The target is D,D-heptose 1,7-bisphosphate phosphatase.

Target sequence: MLSSKSIIVLDRDGVINEDLWGYVTKKEEFKFIEGSLEAIRKLHENGYTIAIATNQACINKKIISENELKEVHDYMNSVIESNGGYISYIAFCPHMPEENCLCRKPAYGLLEEIEKNLNTSLKQKYFIGDKESDIQCALNYDCVPILVKTGYGNETLLSPSCPSENRCFDNLLAAVEYIFEVD

Starting minibinder sequence: GRPASEMGEREFYELYREVMDEFRRLLEELAGLLSLEEIFRRAARRVFRRKGLSPFTEEDFKRSLSSQEYRFL

In silico complex, binder last:
């Protein structure tokens, strides 16, 4: 049934919400990027399952608790749902880079978690991000990376691992429109 | 003044956010004239003075690096 439409993975910061060059610590700091609510709504209306894979080192750095992260995500979901969208699963990594975990992007443990919880495969599915770690995470798991130029995307364009120009877009809405054209 | 080394992680992160606000203001003026690190250090010294803290130290700078989710310094 739902398996007749595909799944897509989104990064959070710099794709859905404004990247603060730091951490979102409370809901008042969570600001949707222009076009992201519409993009998520259109994906949902067209039968896509949407999952989020996000690095949140602020947890293990003790800047916020998991409960505080949940409050941010509850706010995010309430606004998305008010606008006709829906997020099926949120996978987050609490680890600092020096902890060498299996989940912090560019490692792909968050993608494995998403597959397990949604009982689906992410192989050859789109992963939309703004950072080199998103692109590498996607490549490491045989996903199809898409780059957005919001957040850190313009810096990521300079990376050797940057996707070809036909999969780089100004924002999430532009990326979704491309997906609908080629689907 | 109070040294930043006495701050817990949440309090230090809020200070870092104030430094980043000042950094962004200075970046407009000083990009191309100073490195990003030099602009950041200047911003930090201004904010620390403004708040009456003990002078900005190398330990404070190192701690600021860990407050970045994506390294730009």
């Amino acid at each position: 049934m739902l398996s007749s439409k595909s799944i897509i993975v989104l990064d959070r910061d710099g794709v859905i919400n404004e990247d603060l060059w730091g951490y979102v610590t409370k809901k008042e700091e969570f600001k949707f990027i222009e076009g992201s609510l519409e993009a998520i709504r259109k994906l949902h209306e067209n039968g896509y399952t949407i999952a989020i894979a996000t690095n949140q080192a602020c947890i293990n750095k003790k800047i916020i608790s998991e409960n505080e992260l949940k409050e941010v995500h509850d706010y995010m979901n309430s606004v998305i749902e008010s606008n006709g969208g829906y997020i099926s699963y949120i996978a987050f990594c609490p680890h600092m880079p020096e902890e060498n975990c299996l989940c912090r992007k560019p490692a792909y443990g968050l993608l494995e978690e998403i597959e397990k919880n949604l009982n689906t495969s992410l192989k050859q599915k789109y992963f939309i991000g703004d950072k080199e770690s998103d692109i590498q995470c996607a490549l490491n798991y045989d996903c199809v990376p898409i780059l957005v130029k919001t957040g850190y995307g313009n810096e990521t364009l300079l990376s050797p691992s940057c996707p070809s120009e036909n999969r780089c877009f100004d924002n999430l809405l532009a990326a979704v429109e491309y997906i609908f054209e080629v689907d | 003044g109070r040294p930043a080394s006495e701050m817990g992680e949440r309090e230090f992160y809020e200070l870092y956010r104030e430094v980043m606000d000042e950094f962004r203001r200075l970046l407009e003026e000083l990009a191309g004239l100073l490195s990003l690190e030099e602009i950041f250090r200047r911003a930090a010294r201004r904010v620390f003075r403004r708040k009456g803290l003990s002078p900005f130290t190398e330990e404070d700078f190192k701690r600021s690096l860990s407050s970045q989710e994506y390294r730009f310094l």

Every structure here is modelled, and every statement about binding is a prediction drawn from those models rather than a measurement.

Problem: With the starting design as the template, what happens when Y70F removes a hydroxyl from the binder's C-terminal loop?

Solution: Predicted affinity is about the same, and the template stays. Y70 rests against target K131 and Y152, whereas F70 finds no steady partner, which suggests that this packing contributes little.

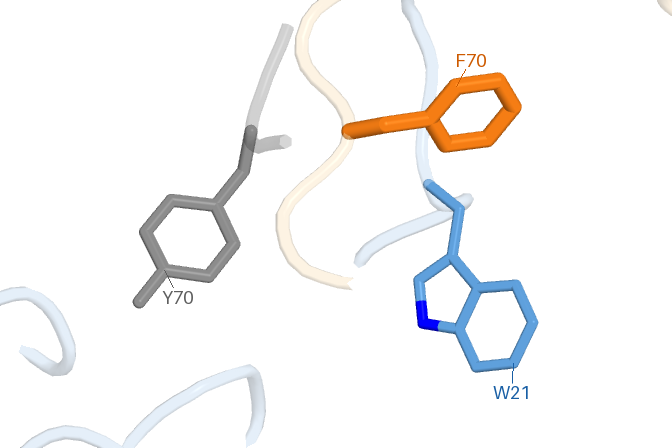
Y70F near target W21, with the old binder laid onto the new pose, the old side chain in gray, the new in orange and the target in blue. Each close-up shows one of several predicted models, with close polar atoms joined by dashes; the text goes by what most predictions agree on, which may be fewer bonds.

Problem: How does the binder fare with Y13F and R24W in helix 1, together with S66Y in helix 3?

Solution: The combination is computed to be unfavorable and is dropped. In the template, Y13 hydrogen-bonds to the backbone of target Y23 and lies against Y23, T25 and I63. Binder R24 bonds to the backbone of target L20, and the backbone of binder S66 to target K61. The variant cannot be placed reliably, and no single edit can be blamed.

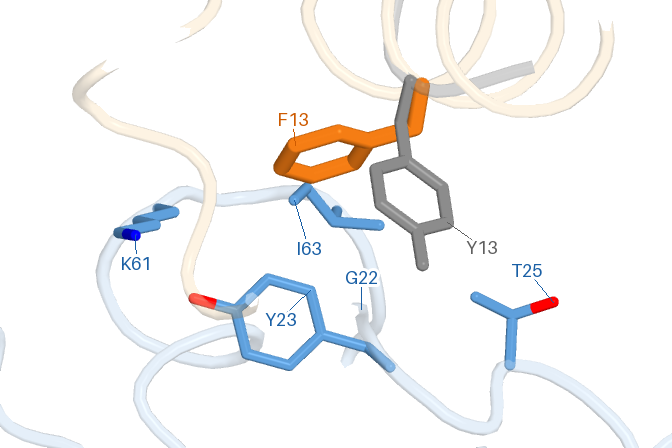
Y13F laid onto the template's pose, with target G22, Y23, T25, K61 and I63.

Problem: What does adding a hydroxyl in helix 1, through F23Y, do?

Solution: It leaves predicted affinity essentially unchanged, so F23 stays. The phenylalanine only grazes target W21, and the tyrosine makes no lasting contact, so there seems to be little at stake in this swap.

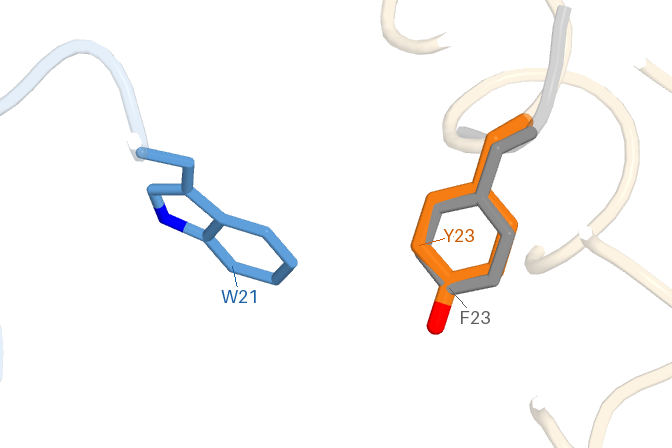
The binder's F23Y edit beside target W21.

Problem: R10Y trades a positive charge in helix 1 for an aromatic ring. Which way does the prediction go?

Solution: Predicted affinity decreases, and the template keeps R10. This arginine forms a salt bridge with target E68, packs against target I63 and hydrogen-bonds to its backbone. The variant's pose is uncertain, but a neutral tyrosine cannot supply the charge pairing, a plausible reason for the loss.

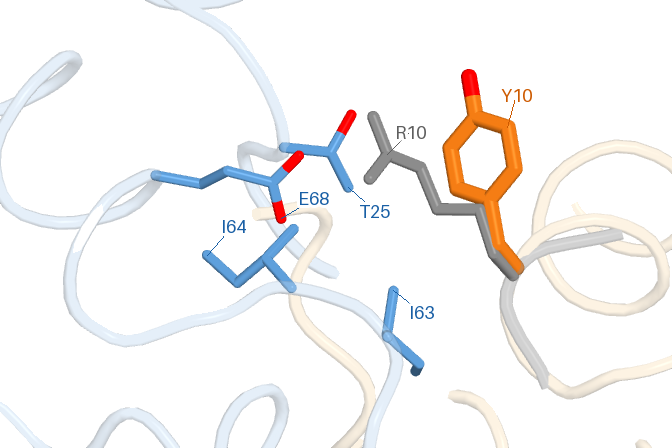
R10Y laid onto the template's pose, with target T25, I63, I64 and E68.

Problem: Suppose lysines enter helix 1, helix 3 and the C-terminal loop together, as E9K, S66K and Y70K. What follows?

Solution: This variant is computed to be unfavorable and is set aside. The original residues all touch target lysines: E9 lies against K62, the S66 backbone bonds to K61, and Y70 meets K131 as well as Y152. Repulsion between like charges is a reasonable guess, though there is no dependable pose and the edits are not separated.

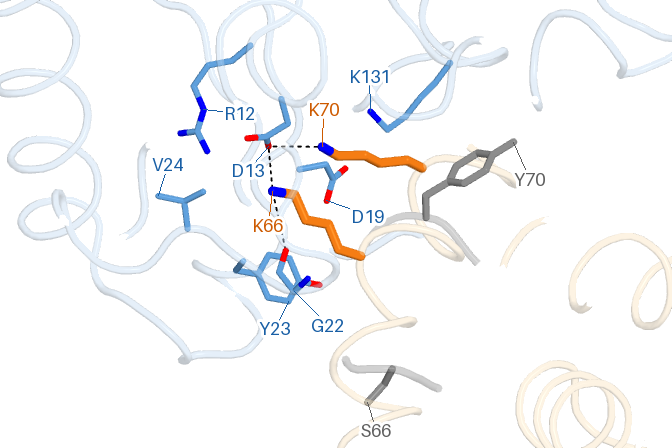
Y70K and S66K, with target residues including D13, D19, Y23 and K131.

Problem: What if R24A cuts a long helix 1 side chain down to a methyl group?

Solution: Predicted affinity holds level, and the edit is not adopted. The hydrogen bond from R24 to the backbone of target L20 disappears, and alanine puts nothing steady in its place. That bond appears dispensable.

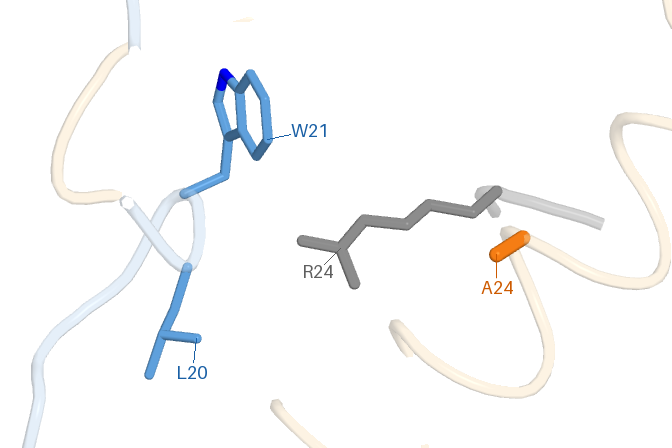
R24A beside target L20 and W21.

Problem: How do E9I, E14Q and F23W, all in helix 1, act together?

Solution: They lower predicted affinity, so the template stands. Beforehand, binder E9 leans on target K62, binder E14 sits near the like-charged target E29, and binder F23 brushes target W21. The variant has no trustworthy pose, and the old contacts do not reveal which edit is responsible.

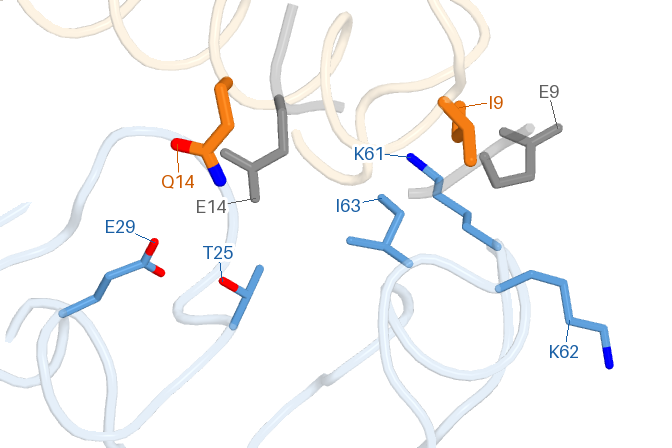
E9I and E14Q, with target T25, E29, K61, K62 and I63.

Problem: What comes of reversing a charge in helix 1 with E14R?

Solution: Predicted affinity increases, and this variant becomes the template. E14 holds a negative charge close to target E29, while R14 makes no steady target contact. The gain therefore probably comes from relieving repulsion, perhaps helped by a looser attraction at a distance. An edit need not create a contact to matter.

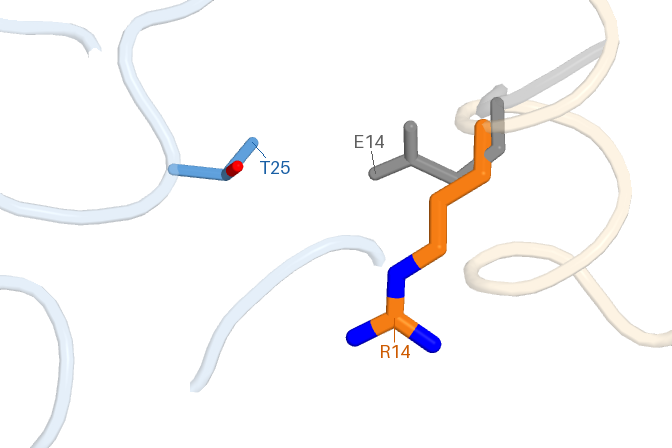
E14R near target T25.

Problem: One turn further along helix 1, what is the effect of R17V?

Solution: The edit is computed to be unfavorable, and R17 is retained. This arginine pairs with target E29 in the starting design, but in the current template it lies along target L20 and hydrogen-bonds to its backbone. The variant cannot be positioned with confidence. Valine has neither the reach nor a side-chain donor for that bond, and it suits helices less well, any of which could explain the result.

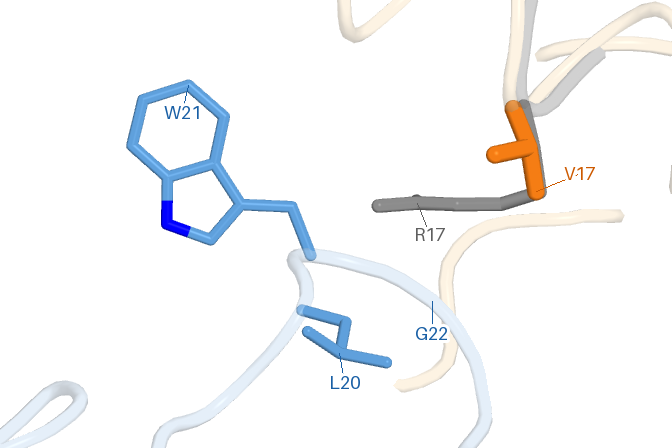
R17V with target L20, W21 and G22.

Problem: E69L replaces an acid in the C-terminal loop with a hydrophobic residue of similar size. How does the design respond?

Solution: Predicted affinity decreases sharply, and the edit is discarded. E69 forms a salt bridge with target R104, and both hydrogen-bonds to and packs against target Y23. No reliable pose emerges for the variant. Leucine could offer packing but neither polar interaction, so this site seems to call for the carboxylate.

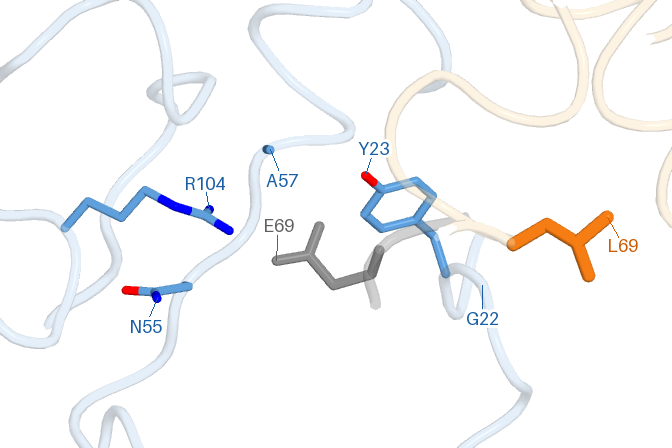
E69L laid onto the template's pose, with target G22, Y23, N55, A57 and R104.

Problem: What happens when helix 1 takes Y13N, R17H and F23W at once?

Solution: The set is computed to be strongly unfavorable and is not kept. In the template, Y13 nestles among target G22, Y23, T25 and I63 and bonds to the Y23 backbone. Binder R17 engages target L20, and binder F23 now rests on target W21. The shorter side chains at 13 and 17 may give up much of this surface, but the variant's placement is unresolved and the tryptophan may contribute too.

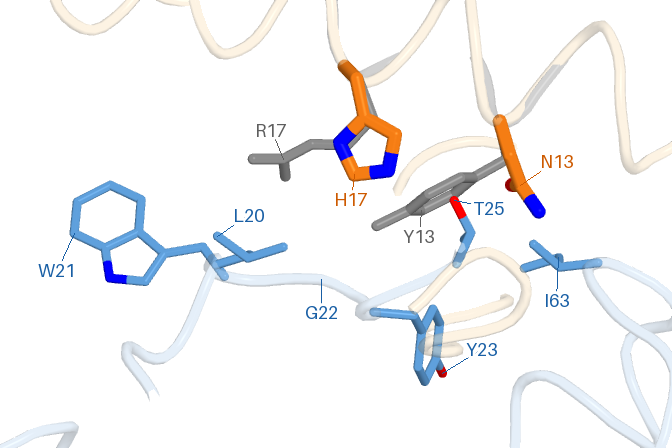
Y13N and R17H laid onto the template's pose, with target L20, W21, G22, Y23, T25 and I63.

Problem: How does an acid in the C-terminal loop, introduced by Y70E, change things?

Solution: Predicted affinity falls, and the template keeps Y70. E70 still packs against target K131 and Y152, but its neighbor E69 loses the hydrogen bond to target Y23 and the salt bridge to target R104, ending up near the target acids D13 and D19. The cost thus appears indirect, arising from a neighbor moved into repulsive surroundings.

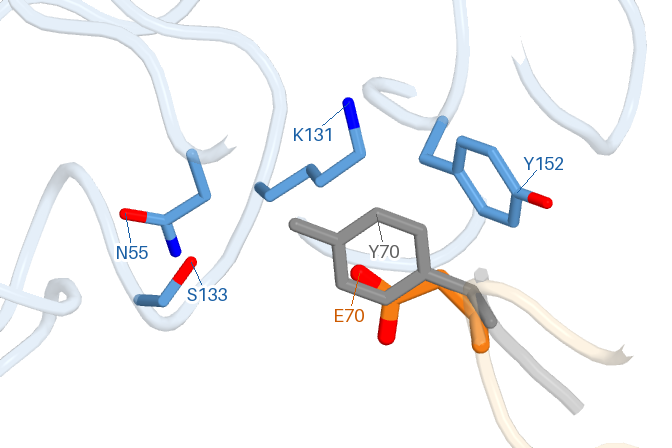
Y70E with target N55, K131, S133 and Y152.

Problem: What does the charge reversal E9R do near the start of helix 1?

Solution: A large decrease in predicted affinity follows, so E9 stays. The glutamate lies against target K62, and an arginine there would bring two positive charges together. Without a credible pose this remains an inference, although it fits the losses in the variants containing E9K and E9I, which also remove the acid.

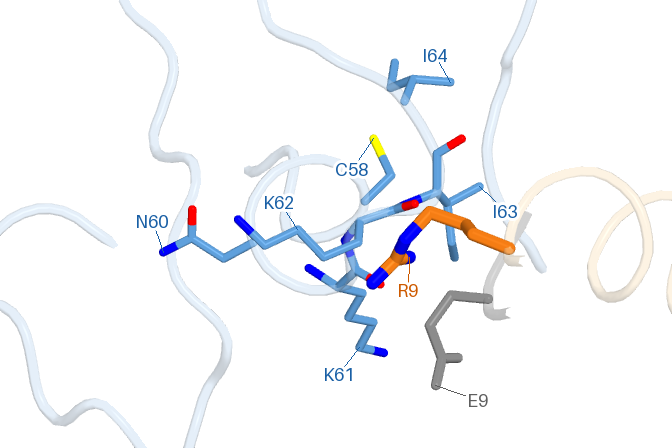
E9R laid onto the template's pose, with target residues including K61, K62 and I63.

Problem: S67Y puts a large aromatic side chain in place of a small one in helix 3. What is the result?

Solution: The edit is computed to be favorable and joins E14R in the template. S67 only skims target G22 and Y23, whereas Y67 settles against target Y23 and I63, an aromatic and aliphatic surface well suited to a ring. Packing also appears between binder R10 and target I63, binder Q68 and target W21, and binder E69 and target K131. In exchange, binder S66 loses its backbone bond to target K61, and E69 lets go of target Y23. The added packing presumably outweighs these losses.

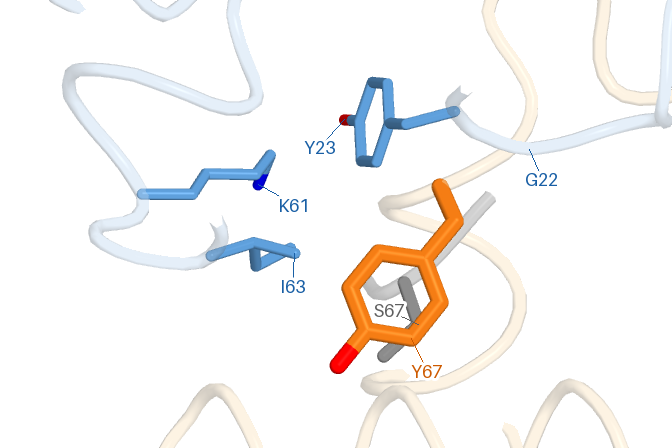
S67Y with target G22, Y23, K61 and I63.

Problem: What do G8D, in the loop before helix 1, and Y70L and F72M, in the C-terminal loop, do in combination?

Solution: Predicted affinity increases, and all three edits enter the template. F72 touches only target W21, while the flexible M72 reaches W21, Y152 and E155. Y70, which by now lies against target Y152 and E155, gives way to a leucine that keeps Y152. Neither G8 nor D8 has a steady target partner, and binder E9 loses its contact with target K62. The methionine's wider reach may explain the gain, but no variant isolates it.

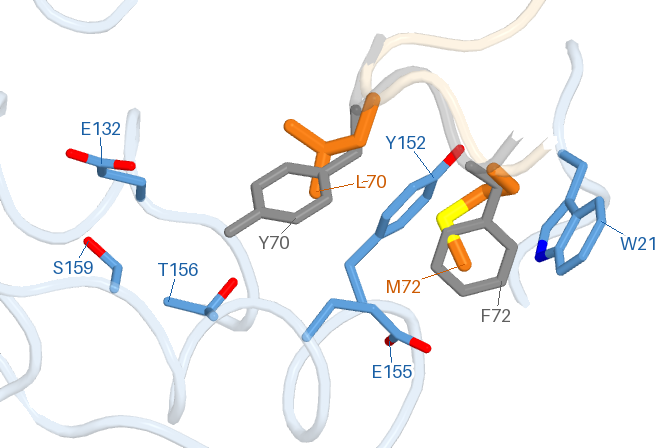
Y70L and F72M, with target residues including W21, Y152 and E155.

The best design overall carries G8D, E14R, S67Y, Y70L and F72M. Its predicted affinity is far higher than that of the starting design, and its interface is modelled with confidence.

Final sequence: GRPASEMDEREFYRLYREVMDEFRRLLEELAGLLSLEEIFRRAARRVFRRKGLSPFTEEDFKRSLSYQELRML

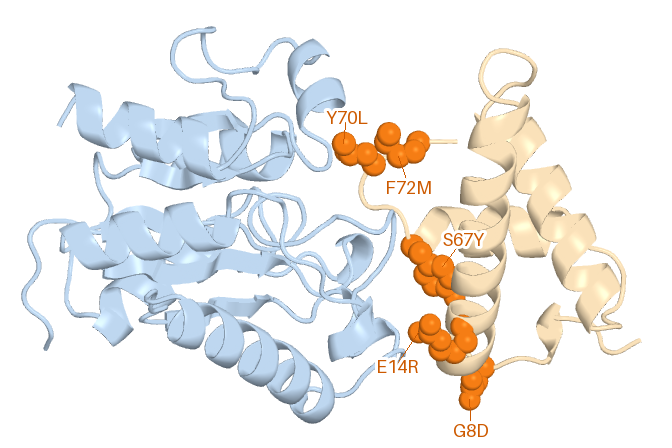
The whole final complex, with the target in pale blue, the binder in pale orange and the side chains that differ from the start as orange spheres.

Against this target, the predictions favor a helix 1 whose long side chains reach the target's backbone. Binder R10 bonds to the backbone of I63 and pairs with E68, while binder Y13, Y16 and R17 bond to the backbones of target Y23, W21 and L20, respectively. Hydrophobic packing surrounds these bonds. The tyrosines at binder positions 13 and 67 cover target Y23 and I63, binder M20, F23, Q68 and M72 gather around target W21, and binder L70 and M72 meet target Y152. Glutamate is favored at position 69, where it ends up against target K131 and hydrogen-bonded to target S133.

Charge preferences appear to be local: the predictions favor arginine over glutamate at binder position 14, but the reverse at position 9. They tolerate R24A, F23Y and Y70F in the starting design. They argue against trading the arginines at 10 and 17 for tyrosine and valine, making position 69 hydrophobic, or placing a second acid beside it at position 70.